A binder for this site on a DUF86 domain-containing protein from the Parcubacteria group faces a mixed surface. Acidic side chains lie among aliphatic ones, across helices and an adjoining loop, and covering the greasy parts risks taking water from the carboxylates without giving them new partners.

Target sequence: MERDEAYIRHILDAITAIEKYTKDIPKEQFLDKRNQMMQDAVIRELEVIGEAVKRLSDTVKEKSADVPWRDIGDMRNILIHEYFGVDLEIVWETLQSDIPHLRKILSRVER

Starting nanobody (VHH): EVQLLESGGGLVQAGDSLRLSCAASGRTSSIKNMGWFRQAPGKEREFVAAISWSGGRTYYADSVKGRFTISRDNAKNTVYLQMNSLKPEDTAIYYCAALLEPGVIKAFTASVYNYWGQGTQVTVSS

Predicted complex (target, then binder):
């Protein structure tokens, strides 16, 4: 119970950090190879999210059983191709569509 | 509106292969992900595989990884699920679904899919 609240807070904080790093950043700028520091920071926060999700109890995960908790935990492996590195197009889609969705889910679960 | 029609289900023996097809019609230009889900009797619907329309990236449930392959034919607006090395636990009604939003997490999430087919029965005998 107390551990789950801490992990949820870590995930929400990581989401907030991603939003700060990419505030007012257009897609073309996010994809620009010269912005590696921002790209790496976003990817690190996605890894933090995945690790924290792995640590959530089954009790929390049962509150939203249709959520693919395991796949969220493995999100880094989904976003990074072993031979070709990070797929920044897919990372961008994750930021625009999945991250707001995850915030909404976790806000309901935290209640 | 998007309409989805599954085909290719049937009764097979363990170890056999099947190929499911899902033909999409209607306003198909809005589709961002196509997915296959399955539901066994008395169980909740579960994710099987998905393919993004942009870039053709594929995703698989761990239980089918290495055995199932999702693919698409854009000219026919058709998605395929090649199912190899079938096991009795693969027995289920298989549903095709279309998602109008991008996203990796959303691609795994049945509740966000916008359109669903009627399902096709796959039965694997031991």
């Amino acid at each position: 119970m107390e551990r789950d609240e801490a992990y949820i807070r870590h995930i929400l904080d990581a989401i907030t950090a991603i939003e700060k790093y990419t505030k007012d950043i257009p897609k073309e700028q996010f994809l620009d190879k010269r912005n590696q520091m921002m790209q790496d920071a976003v990817i690190r926060e996605l890894e933090v999210i995945g690790e924290a999700v792995k640590r959530l109890s089954d009790t929390v995960k049962e509150k939203s059983a249709d959520v693919p908790w395991r796949d969220i935990g493995d999100m880094r492996n989904i976003l990074i191709h072993e031979y070709f590195g990070v797929d920044l197009e897919i990372v961008w889609e994750t930021l625009q569509s999945d991250i707001p969705h995850l915030r909404k889910i976790l806000s309901r679960v935290e209640r | 509106e998007v309409q989805l029609l599954e085909s290719g289900g049937g009764l097979v023996q363990a170890g056999d292969s099947l190929r499911l097809s899902c033909a999409a019609s209607g306003r198909t230009s809005s589709i961002k992900n196509m997915g296959w889900f399955r539901q066994a009797p008395g169980k909740e619907r579960e994710f099987v595989a998905a393919i993004s329309w942009s870039g053709g990236r594929t995703y698989y449930a761990d239980s089918v990884k290495g055995r199932f392959t999702i693919s698409r034919d854009n000219a026919k607006n058709t998605v395929y699920l090649q199912m190899n090395s079938l096991k009795p636990e693969d027995t289920a009604i298989y549903y095709c679904a279309a998602l109008l939003e991008p996203g990796v997490i959303k691609a795994f999430t049945a509740s966000v899919y916008n359109y669903w087919g009627q399902g096709t029965q796959v039965t694997v005998s031991s």

Every structure here is computed, and every outcome is inferred from those models rather than measured. Residues are numbered sequentially along each chain, not by an antibody scheme. Each variant mutates the incumbent, the best nanobody so far.

The first variant has serine in place of Pro102, glutamine in place of Gly103 and isoleucine in place of Val112, all in CDR3, and is predicted to diminish binding sharply. In the incumbent, Pro102 rests on target Glu93 and its backbone hydrogen-bonds to target Ser97, while the other two only graze the surface. The variant cannot be placed reliably, so no single mutation can be blamed.

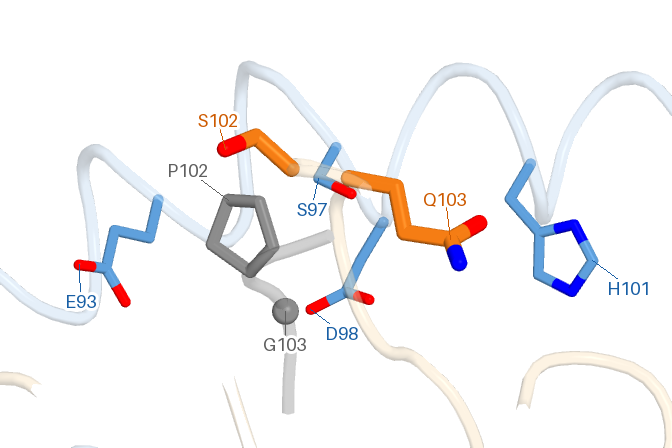
Serine and glutamine (new, orange) in place of Pro102 and Gly103 (old, gray), overlaid on the incumbent's pose near target Glu93 and Ser97 (blue). The close-ups each come from a single predicted structure, whose polar contacts are dashed; only those that persist from model to model count as bonds in the text.

Valine in place of Tyr59, in CDR2, is expected to hurt badly. The tyrosine lies against target Ile78, and with valine no dependable complex emerges. The short side chain may be unable to stand in for the ring.

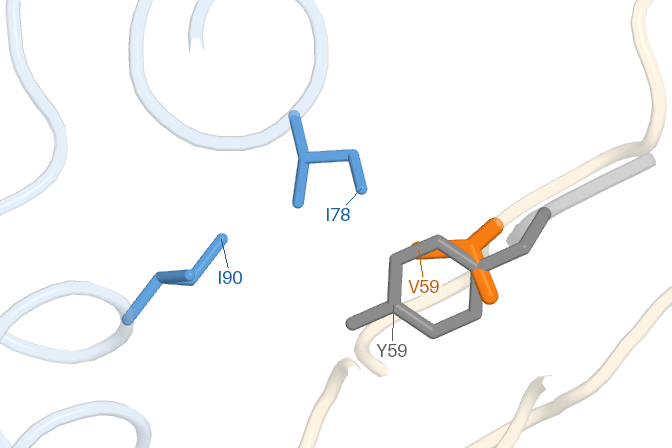
Valine in place of Tyr59, with target Ile78 and Ile90.

Tryptophan in place of Tyr59, together with proline in place of Lys106 and serine in place of Thr109 in CDR3, is predicted to be very harmful. Thr109 makes little contact, but Lys106 touches target His101 and hydrogen-bonds to target Ser97 and, through its backbone, Asp98. Proline lacks an amide hydrogen and could disrupt that backbone bond, though the model is too uncertain to show it.

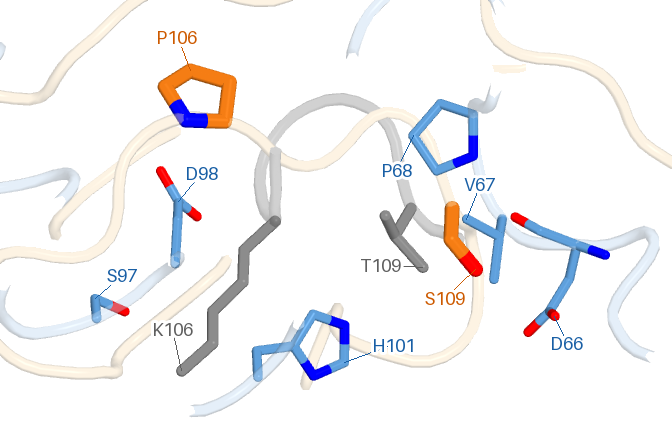
Proline and serine in place of Lys106 and Thr109, overlaid on the incumbent's pose near target Pro68 and Asp98.

Asparagine in place of Ser52 in CDR2, with arginine in place of Phe108 and leucine in place of Val112 in CDR3, is predicted to boost binding. Direct contacts hardly explain this: Asn52 just brushes target Glu93, Leu112 has no stable partner, and Arg108 gives up the ring's packing on target Pro68, Asp71 and Ile78. A framework salt bridge from Asp62 to target Arg70 also goes. CDR3 may settle better, since the Gly103 backbone now bonds to target Glu93 and Val104 meets target Ile90. This variant becomes the incumbent.

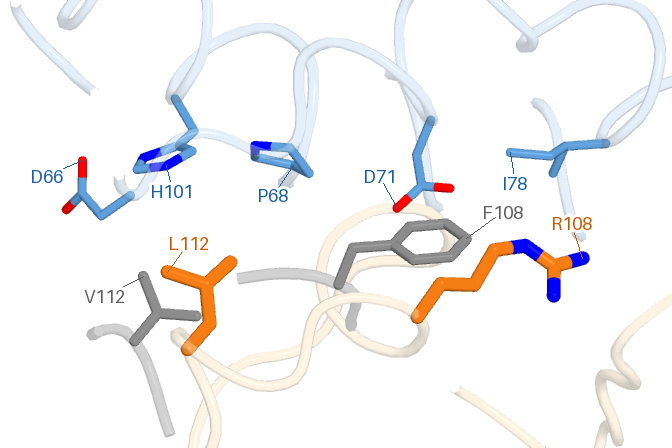
Arginine and leucine in place of Phe108 and Val112, with target Asp71, Ile78 and His101.

Tryptophan in place of Arg57 in CDR2, serine in place of Lys106 and histidine in place of Thr109 are together predicted to be deleterious. Trp57 still touches target Ile90, and His109 target Pro68. Ser106 bonds to target Asp98 but drops lysine's contacts with Ser97 and His101, and binder residues 102 and 103 lose their backbone hydrogen bonds, suggesting a looser loop.

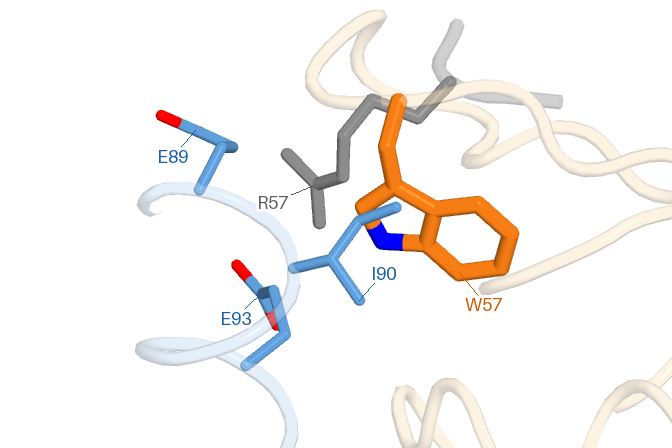
Tryptophan in place of Arg57, with target Glu89, Ile90 and Glu93.

Arginine in place of Gly103, leucine in place of Ile105 and phenylalanine in place of Lys106 are expected to help. Arg103 exchanges glycine's backbone bond to target Glu93 for a salt bridge with Asp98 and a bond to the Ser97 backbone. Leu105 shifts from target Pro68 and Asp71 toward Met75, Ile78 and Thr94, keeping Ile72 and Asp98. Phe106 forgoes lysine's hydrogen bonds to cover the target's Val67, Pro68, Asp98, His101 and Ile105. The trio seems to pair the acid while burying its greasy surroundings, and all three carry forward.

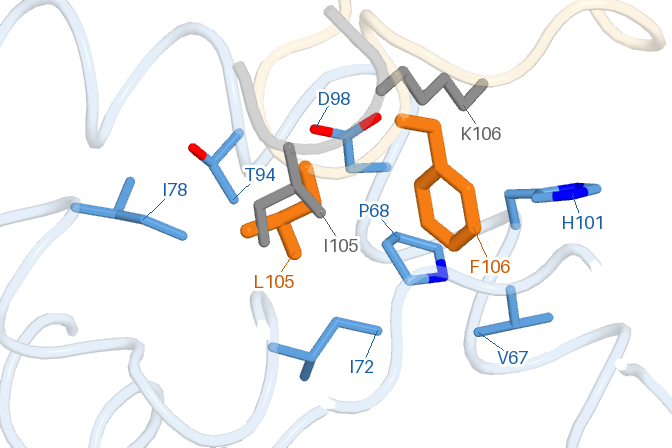
Leucine and phenylalanine in place of binder Ile105 and Lys106, with target Pro68, Ile72, Ile78 and His101.

With isoleucine in place of Ala107, in CDR3, the effect is predicted to be beneficial. Neither side chain touches the target consistently, but Thr109 gains a hydrogen bond to the backbone of target Asp66. A branched residue may steady the loop, and the mutation joins the incumbent.

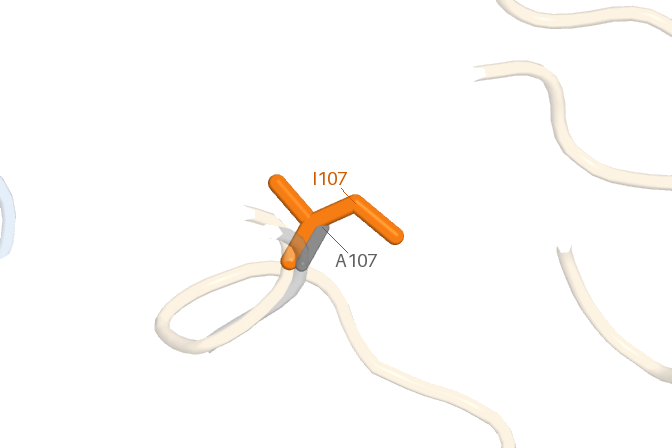
Isoleucine in place of Ala107, with no target residue near enough to draw.

Isoleucine in place of Phe106 is predicted to diminish binding greatly. The ring spans the patch between target Pro68 and His101, and without it the nanobody finds no convincing position. Hydrophobicity alone appears insufficient; size or flatness probably matters too.

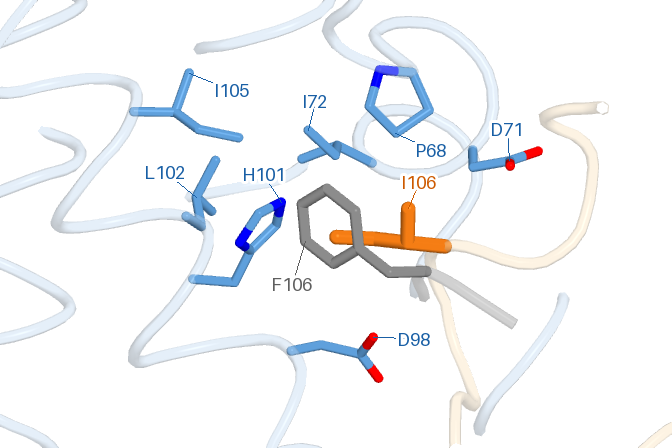
Isoleucine in place of Phe106, with target Pro68, His101 and Ile105.

Glycine in place of Arg103, a reversion, is predicted to be strongly deleterious. The salt bridge to target Asp98 and the bond to the Ser97 backbone vanish, and Leu105 leaves target Thr94. New hydrogen bonds from binder Glu101 and Pro102 apparently cannot compensate, which argues that arginine matters in its own right.

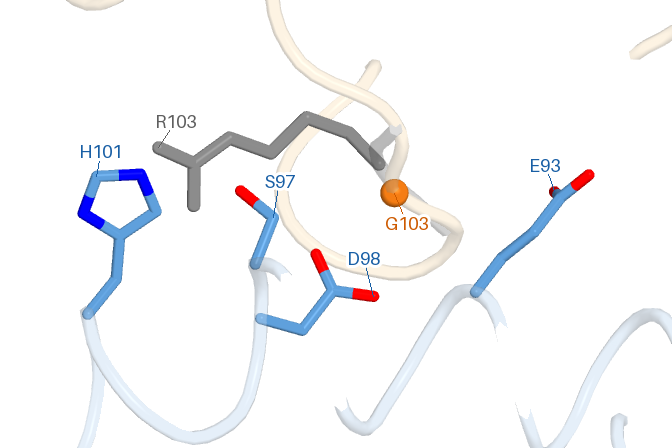
Glycine in place of Arg103, with target Ser97 and Asp98.

A variant with leucine in place of Glu101, histidine in place of Arg103 and proline in place of Arg108 is expected to hurt. Leu101 largely loses glutamate's contact with target Ser97. His103 offers target Asp98 a hydrogen bond instead of a salt bridge, and Pro108 rests on target Pro68, abandoning the salt bridge that the incumbent's Arg108 now makes with target Asp71. Poorer charge pairing is a plausible cause.

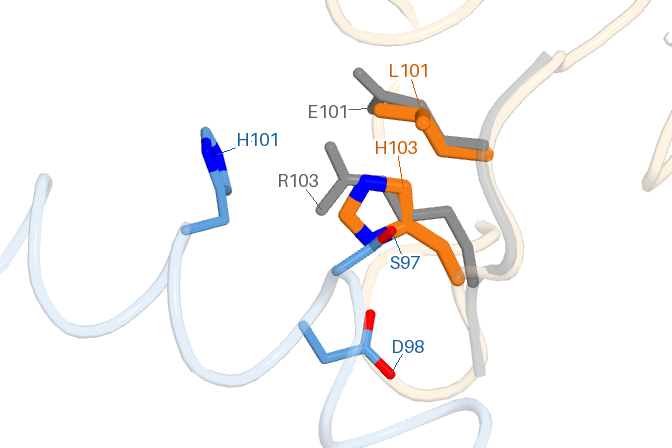
Histidine and leucine in place of Arg103 and Glu101, with target Ser97 and Asp98.

Lysine in place of Pro102, glutamine in place of Arg103 and tyrosine in place of Val104 are predicted to be highly harmful. Lys102 forms a salt bridge and Tyr104 a hydrogen bond with target Glu93, but the incumbent's links from Asn52 and Arg57 to that acid disappear. Gln103 makes hydrogen bonds yet cannot balance the charge of target Asp98. The new contacts seem to displace more useful ones.

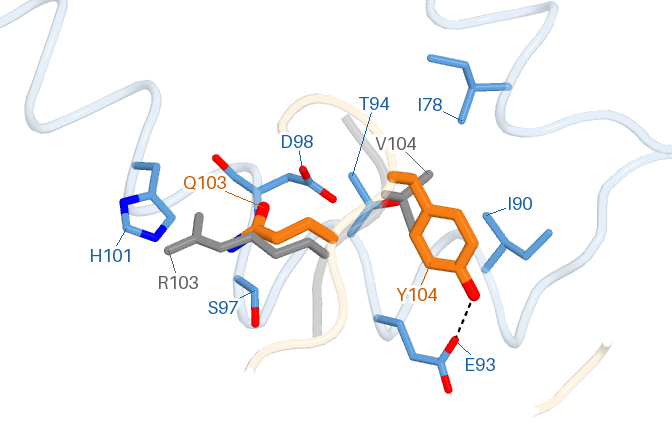
Tyrosine and glutamine in place of Val104 and Arg103, with target Ile90, Glu93 and Asp98.

Asparagine in place of Val104, lysine in place of Leu105 and tyrosine in place of Thr109 are expected to hurt severely. In the incumbent, Val104 lies on target Ile90, Leu105 among target Ile72, Met75 and Ile78, and Thr109 against target Asp66. No trustworthy complex results, perhaps because burying polar groups at 104 and 105 is costly.

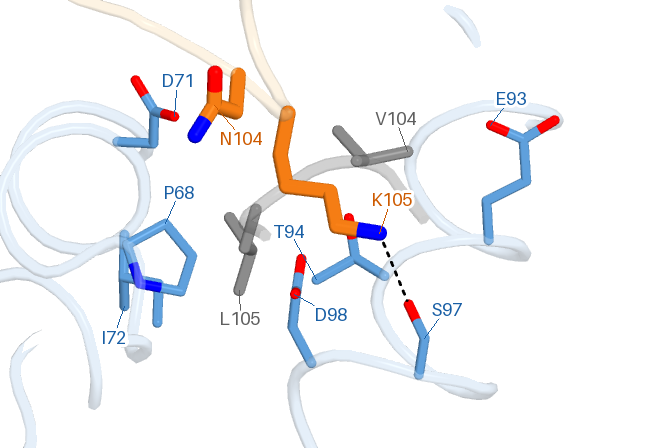
Lysine and asparagine in place of Leu105 and Val104, with target Ile72, Thr94 and Asp98.

Putting leucine in place of Arg103, glutamine in place of Phe106 and serine in place of Leu112 is predicted to diminish binding steeply. This removes the charge facing target Asp98, the aromatic ring, and a leucine that now leans on target His101. The variant's placement is unresolved, and the losses cannot be separated.

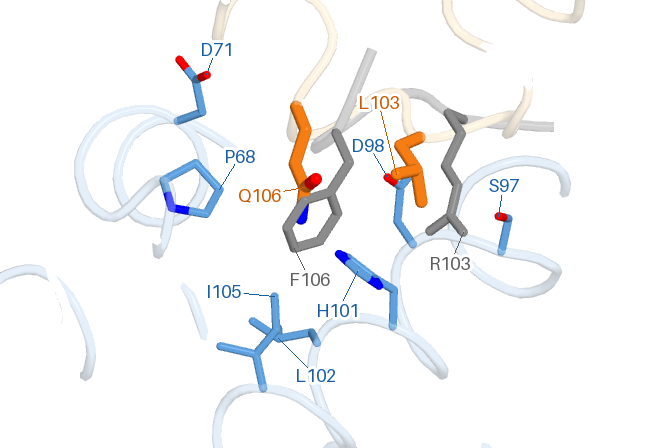
Glutamine and leucine in place of Phe106 and Arg103, with target Pro68, Asp98 and His101.

Aspartate in place of Glu101, leucine in place of Phe106 and alanine in place of Thr109 are predicted to be very deleterious. The original residues touch target Ser97, the Pro68 patch and Asp66, respectively. Each replacement is smaller and may fall short, although no reliable geometry is available to check.

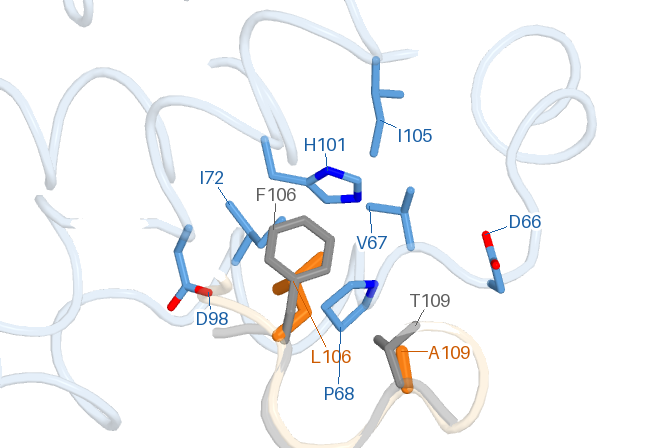
Leucine and alanine in place of Phe106 and Thr109, overlaid on the incumbent's pose near target Asp66 and Pro68.

Asparagine in place of each of Arg103, Phe106 and Ser111 is expected to hurt greatly. Ser111 normally hydrogen-bonds to target Asp66, while the other two flank target Asp98. The model settles on no clear arrangement, plausibly because a small amide supplies neither charge nor a broad nonpolar face.

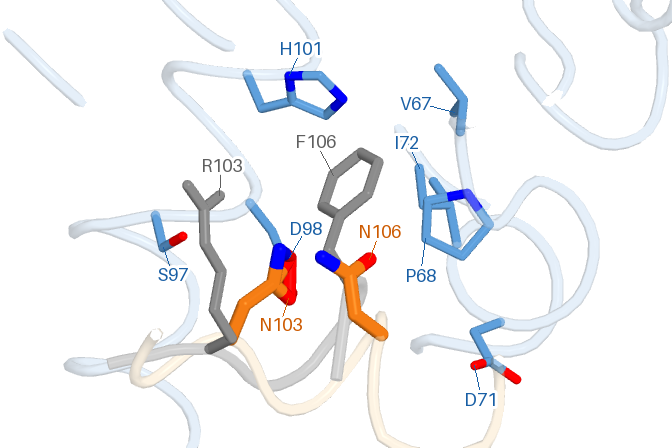
Asparagine in place of Phe106 and Arg103, with target Pro68, Ser97 and Asp98.

Glutamate in place of Val104, methionine in place of Phe106 and tyrosine in place of Leu112 are predicted to be severely harmful. Glu104 brings a negative charge close to target Glu93, which loses its contacts with Asn52 and Pro102. Met106 misses the target's Val67 and Ile105, and the Arg108 salt bridge breaks. Repulsion and thinner packing likely outweigh the new hydrogen bond from Tyr112 to target His101.

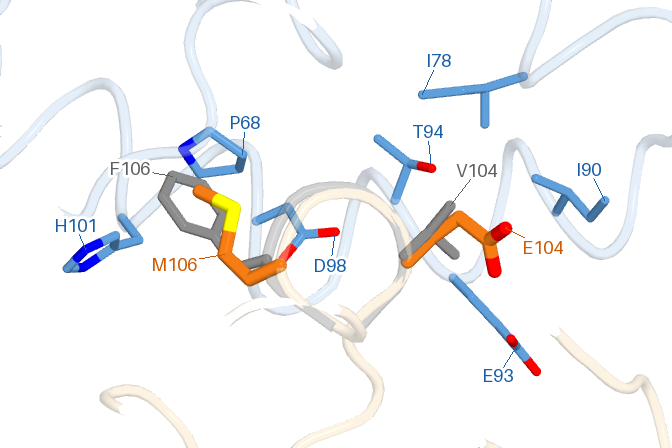
Methionine and glutamate in place of Phe106 and Val104, with target Pro68, Ile90 and Glu93.

The best design overall carries Asn52, Arg103, Leu105, Phe106, Ile107, Arg108 and Leu112. Its interface is modelled with confidence, and the mutations together are predicted to boost binding greatly over the start.

Final sequence: EVQLLESGGGLVQAGDSLRLSCAASGRTSSIKNMGWFRQAPGKEREFVAAINWSGGRTYYADSVKGRFTISRDNAKNTVYLQMNSLKPEDTAIYYCAALLEPRVLFIRTASLYNYWGQGTQVTVSS

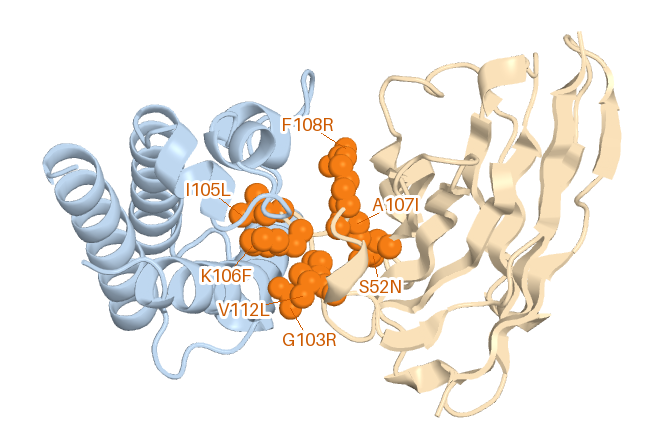
The whole final complex, with the target pale blue, the binder pale orange and the mutated side chains as orange spheres.

The predictions favor a CDR3 that covers the target's hydrophobic patches while pairing its acids. Single mutations give the clearest support to arginine at binder position 103, facing target Asp98, and phenylalanine at 106, between target Pro68 and His101. They also favor isoleucine over alanine at 107 and tyrosine over valine at 59, although neither position makes a steady contact in the final model.

Combined mutations and the modelled contacts suggest aliphatic side chains at 104 and 105, with their backbones bonded to target Asp98. Around this core, Asn52 and Arg57 engage target Glu93, Arg108 pairs with target Asp71, and Thr109 and Ser111 hydrogen-bond to target Asp66. The predictions disfavor losing the charge at 103 or the ring at 106 and, less certainly, placing polar or charged groups at 104 and 105, such as an acid beside target Glu93.